The target is the copper homeostasis protein cutC homolog from Clostridium, or possibly one domain of it. The site lies near the start of its chain, where a β-strand offers backbone hydrogen bonds beside a helix bearing both nonpolar and charged side chains.

Target sequence: MTIFEACVGNYNEAVLAAEKGANRIELCDNLMEDGTTPSYGTIKKTVEKLDIPVRVIIRPRGGNFTYTKEELEIMKYDVQLCKDLGDHGVVIGAIKDAKLDKEII

Starting design, a 72-residue minibinder: MYEARLSDGRVITLRLDLDDGDLVVTFYEAEDGSRIRWTAEGPHRDRDDALRKARDALSKMNGGQEVEIVEV

Predicted complex (target, then binder):
């Protein structure tokens, strides 16, 4: 089955993409930086509004994928926030460091 | 590289990539000055199958417009 996923940069784009027929949303902020973690409010409002899966990018900044200890801690907090929203249909979508993915998820 | 030519005159670039062994078609559509990246994840039988699915999606997203995919 083909999945039509829309990578969107805010709540309004997520709603528009769902209206245009997306089967799944990859929710980001700062698409000009290839996507960073959206705010909690953005995540919560989007999952409350939409009835299709929402995958949340976990990426604290643009640039490379070599994160400092502090940046990894930020990512861990953001992952936990998404897990706490799991009952609302939020799924961790993308973490760009495979080692961190295994340690946190 | 491919282009989708819409009957209203717009031209949308399509990129075909391998992503973890799957053939993925990516295209961009801006609705109100924003960018929304769309992907049609597999499985796709072949390149022509992936492009046909992308054409059909673009047609549906744009009110059923005719869409022609051309290699450039």
């Amino acid at each position: 089955m083909t999945i039509f996923e829309a990578c969107v940069g805010n709540y309004n784009e997520a709603v528009l993409a769902a209206e245009k027929g997306a089967n799944r949303i990859e929710l980001c902020d700062n698409l000009m930086e290839d996507g960073t973690t959206p705010s909690y409010g953005t995540i919560k409002k989007t999952v409350e509004k939409l009835d299709i899966p929402v995958r949340v990018i976990i990426r604290p900044r643009g640039g490379n994928f070599t994160y400092t200890k502090e940046e990894l801690e930020i990512m861990k907090y953001d992952v936990q926030l998404c897990k706490d929203l799991g009952d609302h249909g939020v799924v961790i979508g993308a973490i760009k460091d495979a080692k961190l993915d295994k340690e946190i998820i | 590289m491919y282009e989708a030519r819409l009957s209203d005159g717009r031209v949308i670039t399509l990129r075909l990539d391998l992503d973890d062994g799957d053939l993925v078609v990516t295209f961009y559509e801006a609705e109100d000055g924003s960018r929304i990246r769309w992907t049609a994840e597999g499985p796709h039988r072949d390149r022509d199958d992936a492009l046909r699915k992308a054409r059909d999606a673009l047609s549906k997203m744009n009110g059923g417009q005719e869409v022609e995919i051309v290699e450039v």

Every complex described here is a model, and every binding outcome is a prediction drawn from such models, not a measurement.

The binder's fourth strand pairs with the target's strand, with binder R37, T39 and E41 making backbone hydrogen bonds to target C7, E5 and I3, respectively. Binder W38 lies against target A6, A17, K20 and A22, while the binder's third strand and its helix add contacts nearby. Each trial starts from the best design so far, called the parent.

Trial 1 makes R37F+M61D in the binder. R37 rests against target C7 and forms a salt bridge with target E26, while M61, in the helix, only grazes target K20. The pair comes out behind in the prediction, and the variant cannot be placed reliably on the target. Phenylalanine cannot keep the salt bridge, which is one possible cost, but the aspartate may contribute too.

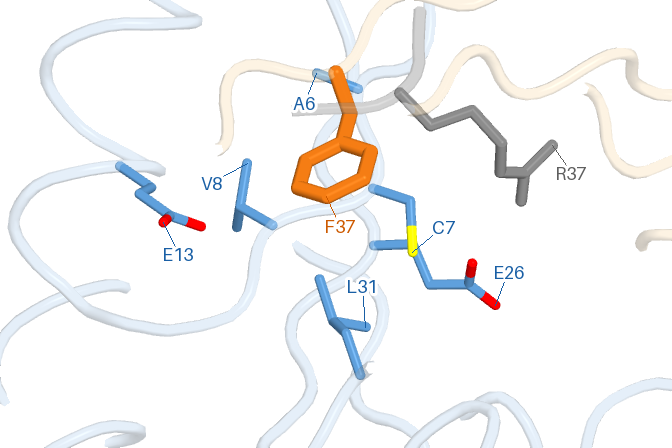
R37F near target C7 and E26, with the old side chain in gray, the new one in orange and target residues in blue. Each close-up shows one of several predicted models, with close polar atoms joined by dashes; a bond that most other predictions lack is treated as absent in the text.

Trial 2, A40Q+A57V, enlarges two alanines that both touch target F4, one from the fourth strand and one from the helix. The result is a predicted loss, with no dependable model of the complex. Space around the phenyl ring may be too tight for at least one of the larger side chains.

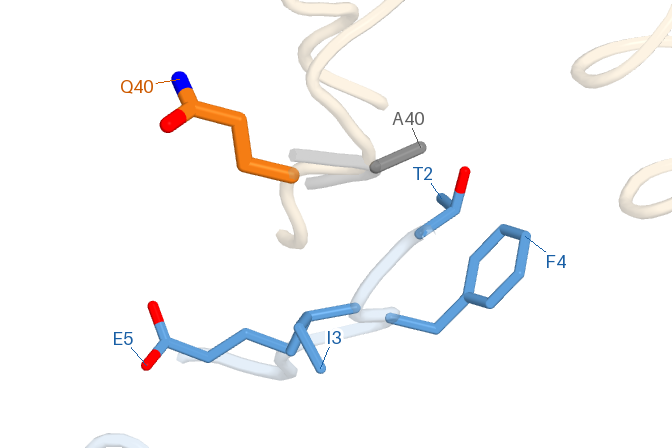
A40Q, overlaid on the parent's pose, beside target F4 and its neighbors.

In trial 3, M61L alone replaces the methionine at the edge of target K20. It scores below the parent, and its binding geometry is uncertain. Leucine is similarly nonpolar, though branched and less flexible, and the faint original contact does not explain the loss.

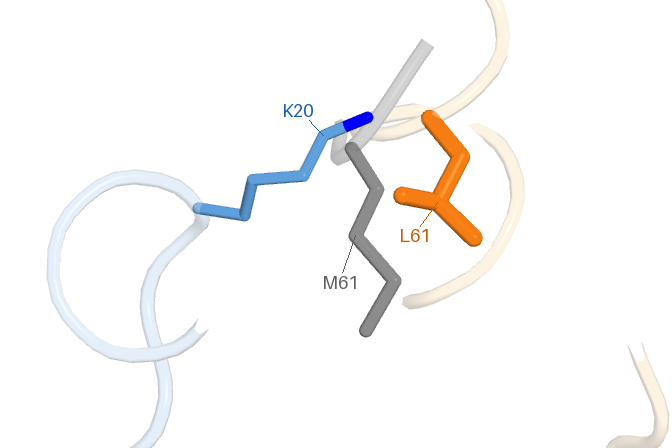
M61L, overlaid on the parent's pose, with target K20.

Trial 4 applies E31D+S34H opposite the target's helix. Binder E31 lies against target L16 and K20 and pairs with the lysine's charge, while S34 touches and hydrogen-bonds to target E13. This is a predicted gain, and both substitutions pass into the parent. D31 keeps the salt bridge with less packing, and H34 keeps the hydrogen bond while also reaching L16. Elsewhere, binder I36 trades target E13 for A6, and binder P43 and H44 meet target M1 and T2. Broader contact with the polar links intact may be the benefit, though neither substitution is tested alone.

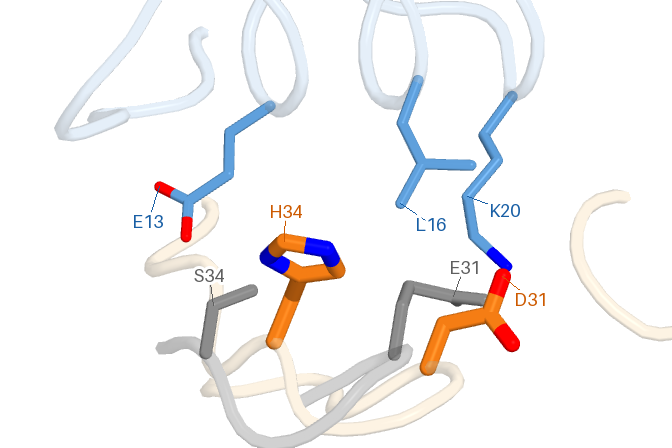
E31D+S34H with target E13, L16 and K20.

Trial 5 is A40K+E41D. Binder A40 touches target F4, and E41 supplements its backbone bond with a salt bridge to target R24. The predicted loss is large, and no trustworthy arrangement emerges. Lysine may crowd F4, and the shorter aspartate may fall short of R24.

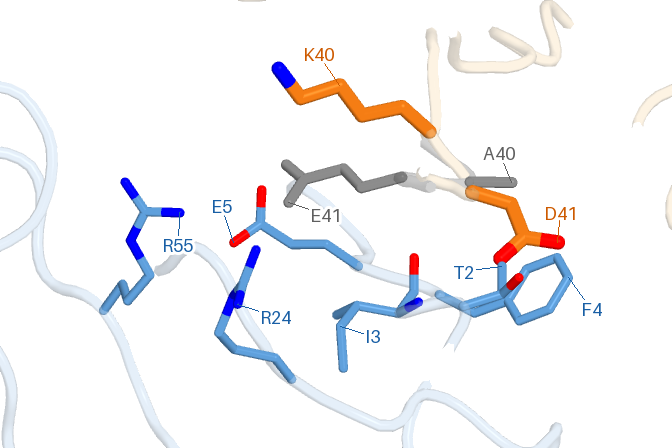
A40K+E41D, overlaid on the parent's pose, with target I3, F4 and R24.

Trial 6 combines D31Y+I36W+A40Y+M61G. In the parent, D31 pairs with target K20, I36 nestles among target A6, V8 and L16, A40 meets target F4, and M61 skims K20. The variant falls far behind in the prediction, with no clear placement. Three bulky rings, a lost charge and a glycine in a helix are all plausible burdens, but their effects cannot be separated.

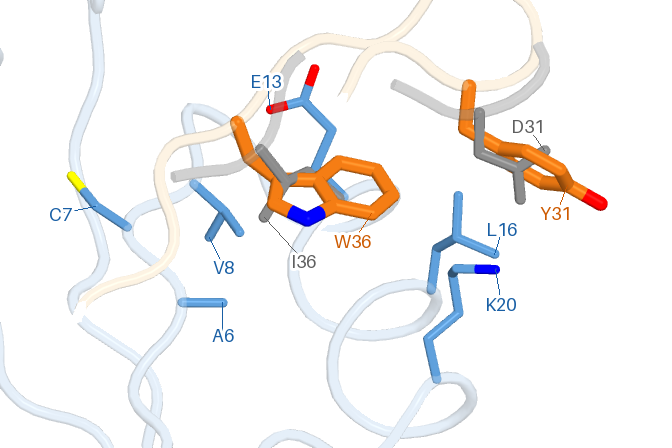
I36W+D31Y with target A6, V8, L16 and K20.

Trial 7, D31R+H34N, changes the binder's salt bridge partner for target K20 and the histidine that contacts target E13 and L16. It is expected to hurt badly, and the complex is left unresolved. Arginine would bring a positive charge toward the lysine, while asparagine offers less packing surface than a ring; either could matter.

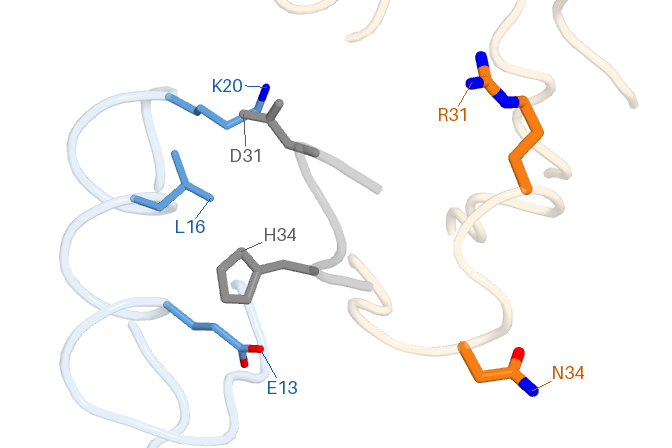
D31R+H34N, overlaid on the parent's pose, with target E13, L16 and K20.

Trial 8 introduces E29Q+T39W. Binder E29 makes another salt bridge to target K20, and T39 holds target E5 through the backbone. The variant scores below the parent. W39 keeps the backbone bond and spreads over target E5, C7 and E26, but neutral Q29 hardly reaches K20. Binder I36 regains target E13, while P43 and H44 lose their contacts. The added packing apparently fails to repay what is given up.

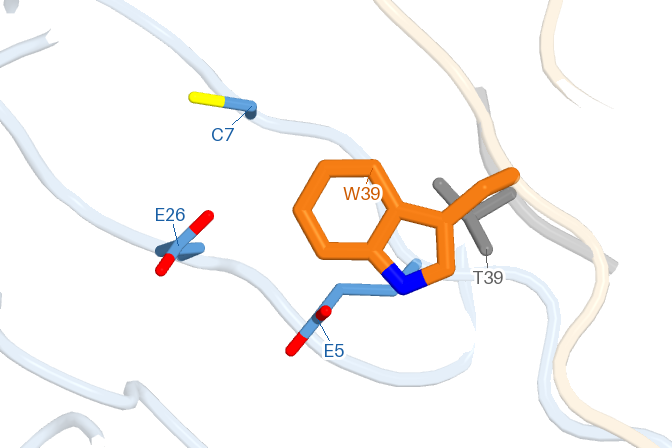
T39W with target E5, C7 and E26.

Trial 9 tests D19E+H44F. Binder D19, in the second strand, has no lasting contact with the target, and loop residue H44 leans on target T2. The pair comes out ahead in the prediction and is carried forward. F44 still lies on T2 and E19 stays out of the interface, while binder P43 leaves target M1 and binder K53 loses a hydrogen bond to T2. Phenylalanine may suit the threonine's methyl group, but the contacts give no clear account of the gain.

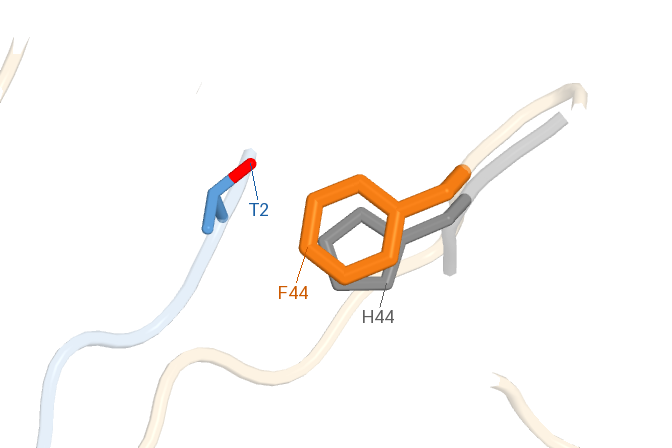
H44F with target T2.

Trial 10 puts I36R+R37P into the pairing strand, where I36 sits among target A6, V8 and L16, and R37 engages target C7 and E26. A large predicted loss follows, without a credible bound structure. Proline lacks the amide hydrogen used in strand pairing, and arginine at 36 would put a charge in a nonpolar patch, so both are likely liabilities.

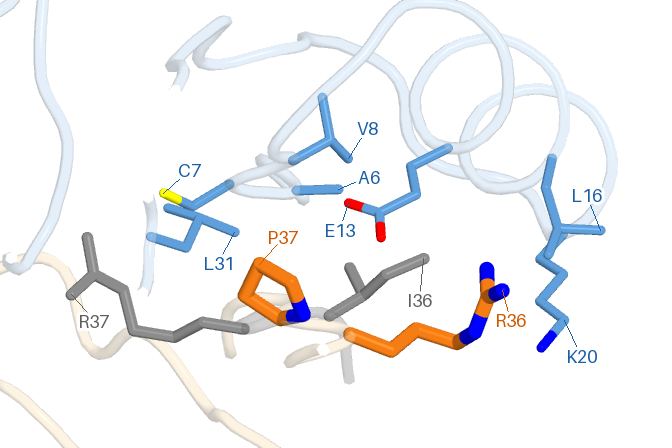
I36R+R37P with target A6, C7, V8 and L16.

Trial 11 is D31L+F44M. In this parent, D31 touches target L16 as well as pairing with K20, and F44 covers target T2. Together the substitutions are expected to hurt. L31 lies against L16 and K20 but has no charge, and M44 only brushes T2. Binder E29 also loses its bridge to K20 and I36 leaves L16, although binder D32 and P43 pick up target L16 and M1. Nonpolar contact seems a poor substitute for charge pairing at K20, though the weaker loop contact may share the blame.

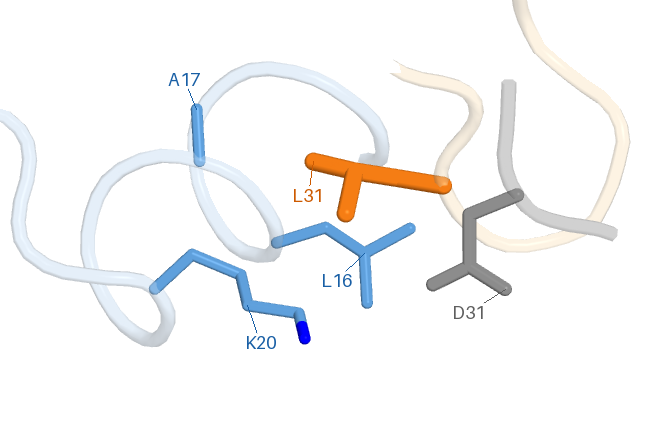
D31L with target L16, A17 and K20.

In trial 12, H34N+I69V alters the histidine that touches and hydrogen-bonds to target E13, along with a fifth-strand residue outside the interface. The variant scores far below the parent and has no reliable pose. H34N recurs from trial 7, which casts suspicion on it, although I69V could affect the binder's own fold.

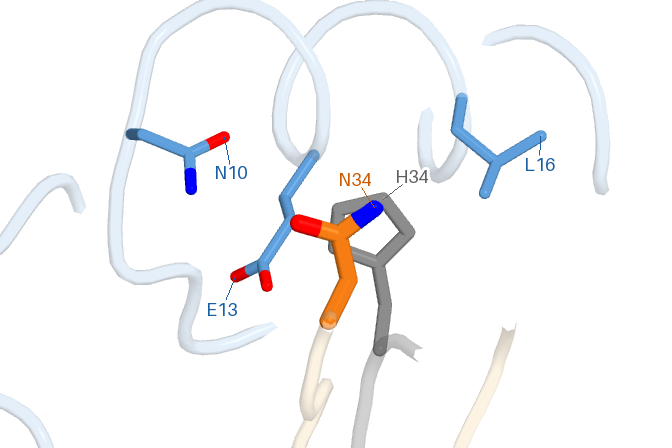
H34N with target N10, E13 and L16.

Trial 13 makes the single substitution I36A, trimming the side chain that meets target A6, V8 and L16. The prediction is a large loss. A36 gives up those contacts and merely grazes target C7. Binder D31 also loses its bridge to target K20, and H34 lets go of target E13. The isoleucine therefore seems both to fill a nonpolar patch and to hold its polar neighbors in position.

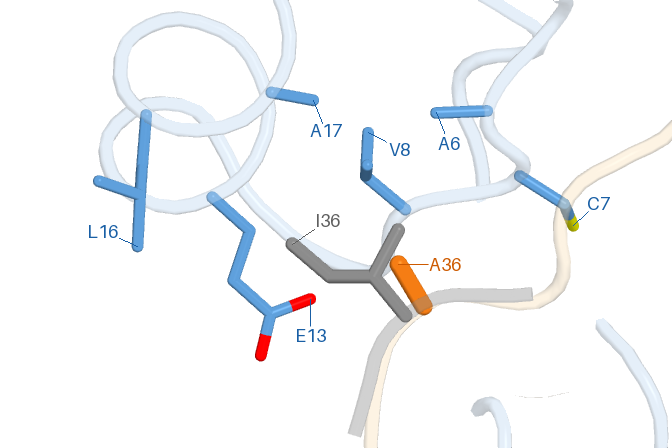
I36A with target A6, C7, V8 and L16.

Trial 14, L23W+H34N, changes a third-strand leucine that makes no consistent target contact and again replaces the histidine at target E13. It comes out far behind in the prediction, with its placement in doubt. Tryptophan might disturb the fold, but three large losses sharing H34N suggest that asparagine cannot stand in for histidine here.

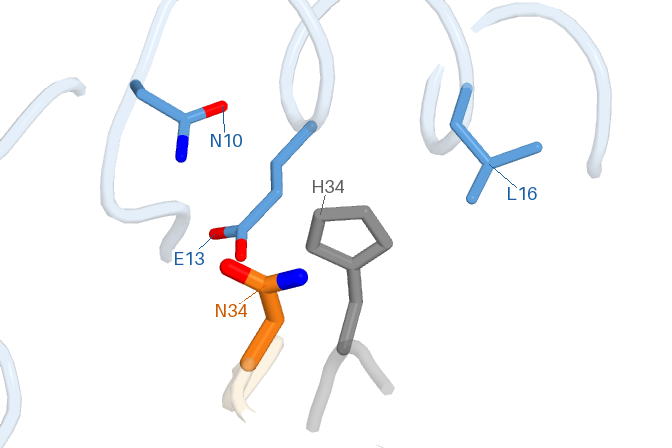
H34N beside target N10, E13 and L16.

Trial 15 applies E41D+G42K where the pairing strand ends. Binder E41 bonds to target I3 and R24, and G42 lightly touches target M1, T2 and I3. The pair is expected to hurt considerably. D41 loses both the backbone bond and the salt bridge, and K42 finds no steady partner, although binder F27 and E29 gain packing with target F4 and K20. As in trial 5, aspartate may be too short, and the loop may also need glycine's flexibility.

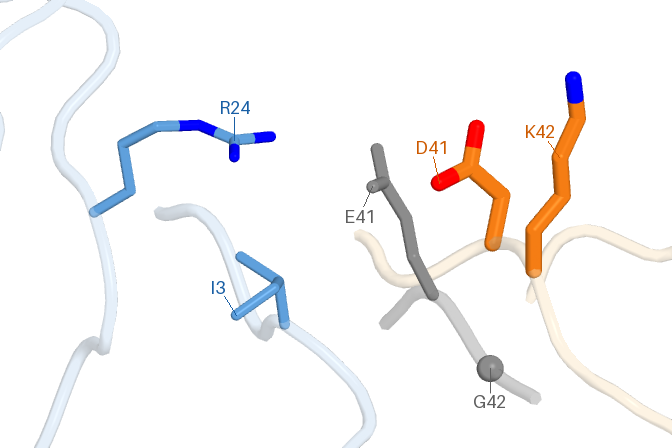
E41D+G42K with target I3 and R24.

Trial 16, H34E+G42V, replaces the histidine bonded to target E13 and the glycine skimming the target's first residues. The predicted loss is large, and the model settles on no convincing complex. Glutamate could repel E13, while branched valine could strain the loop.

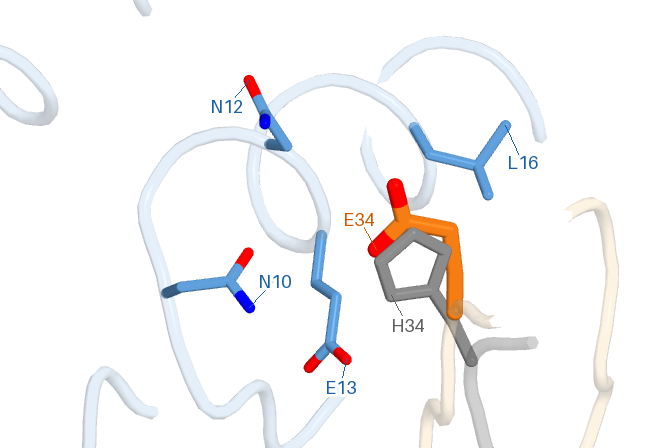
H34E with target N10, N12, E13 and L16.

Trial 17 makes R37K+E41F, changing the binder residues that form salt bridges with target E26 and R24. The prediction is essentially level, so the parent is kept. Both bridges disappear, but both backbone bonds survive, and F41 settles against target E5. That packing, or the removal of a negative charge near E5, may compensate. Compared with trial 15, this suggests that strand pairing matters more than charge at position 41.

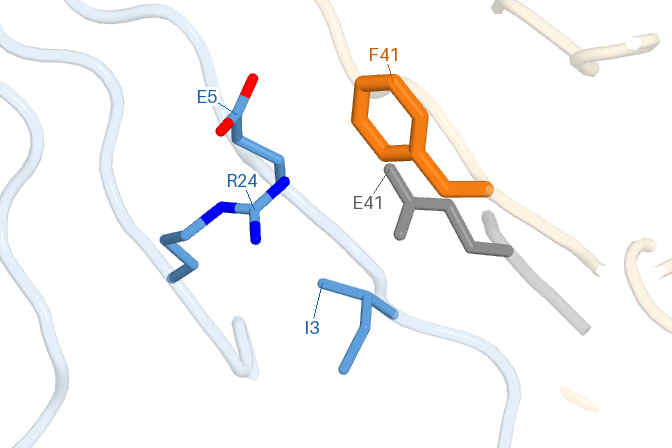
E41F with target I3, E5 and R24.

Trial 18 tests A54V alone, at a binder helix position with no persistent target contact. It scores above the parent and is retained. V54 only just reaches target F4, but binder F27 now presses on F4 and M61 on target K20. The benefit is probably indirect, with the added bulk adjusting how nearby side chains meet the target.

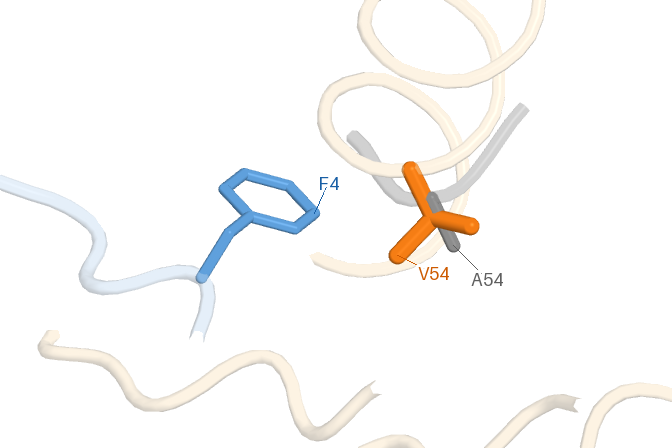
A54V with target F4.

Trial 19 combines E29D+A30E+R47E+N62H. Binder E29 pairs with target K20, loop residue N62 grazes it, and A30 and R47 have no regular target partner. The set is expected to help and is adopted. D29 keeps the salt bridge, H62 remains marginal, and E30 and E47 stay off the interface. Binder I36 gains target E13, while F27 leaves target F4. A more negative binder may suit K20, but the contacts do not single out a cause.

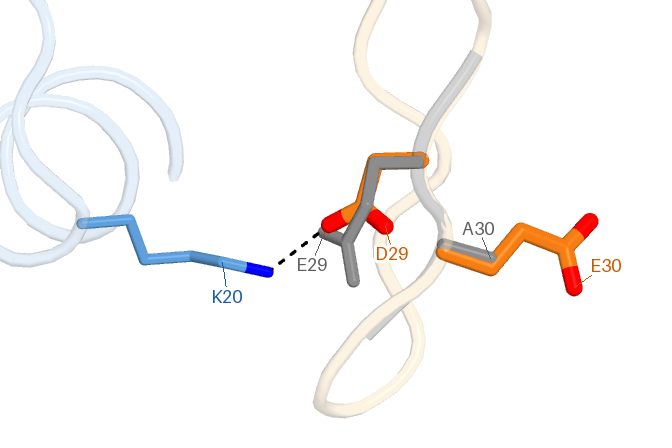
E29D+A30E with target K20.

The best design is the product of trial 19, carrying D19E+E29D+A30E+E31D+S34H+H44F+R47E+A54V+N62H. It comes out far ahead of the start in the prediction, and its interface is modeled with confidence.

Final sequence: MYEARLSDGRVITLRLDLEDGDLVVTFYDEDDGHRIRWTAEGPFRDEDDALRKVRDALSKMHGGQEVEIVEV

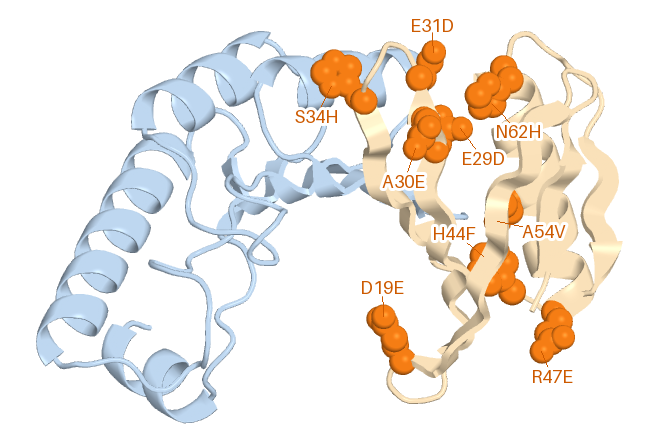
The whole final complex, with the target in pale blue, the binder in pale orange and side chains that differ from the start as orange spheres.

Against this target, the predictions favor a binder strand whose backbone at 37, 39 and 41 pairs with target C7, E5 and I3. Arginine at 37 and glutamate at 41 add salt bridges, though lysine and phenylalanine together do about as well. The clearest side-chain preference is isoleucine at 36, against target A6, V8 and L16, next to W38, which makes broad contact but is never varied. Along the target's helix, the favored designs have histidine at 34 for E13 and acidic residues at 29 and 31 for K20, with methionine at 61 alongside. They keep alanines at 40 and 57 against target F4, place valine at 54 nearby, and cover target T2 with phenylalanine at 44.

The predictions disfavor alanine at 36 and leucine at 61. On the weaker evidence of combined substitutions, they also argue against crowding target F4, removing the acids near target K20, putting asparagine or glutamate at 34, replacing glycine at 42, and introducing proline at 37 or aspartate at 41 into the pairing strand.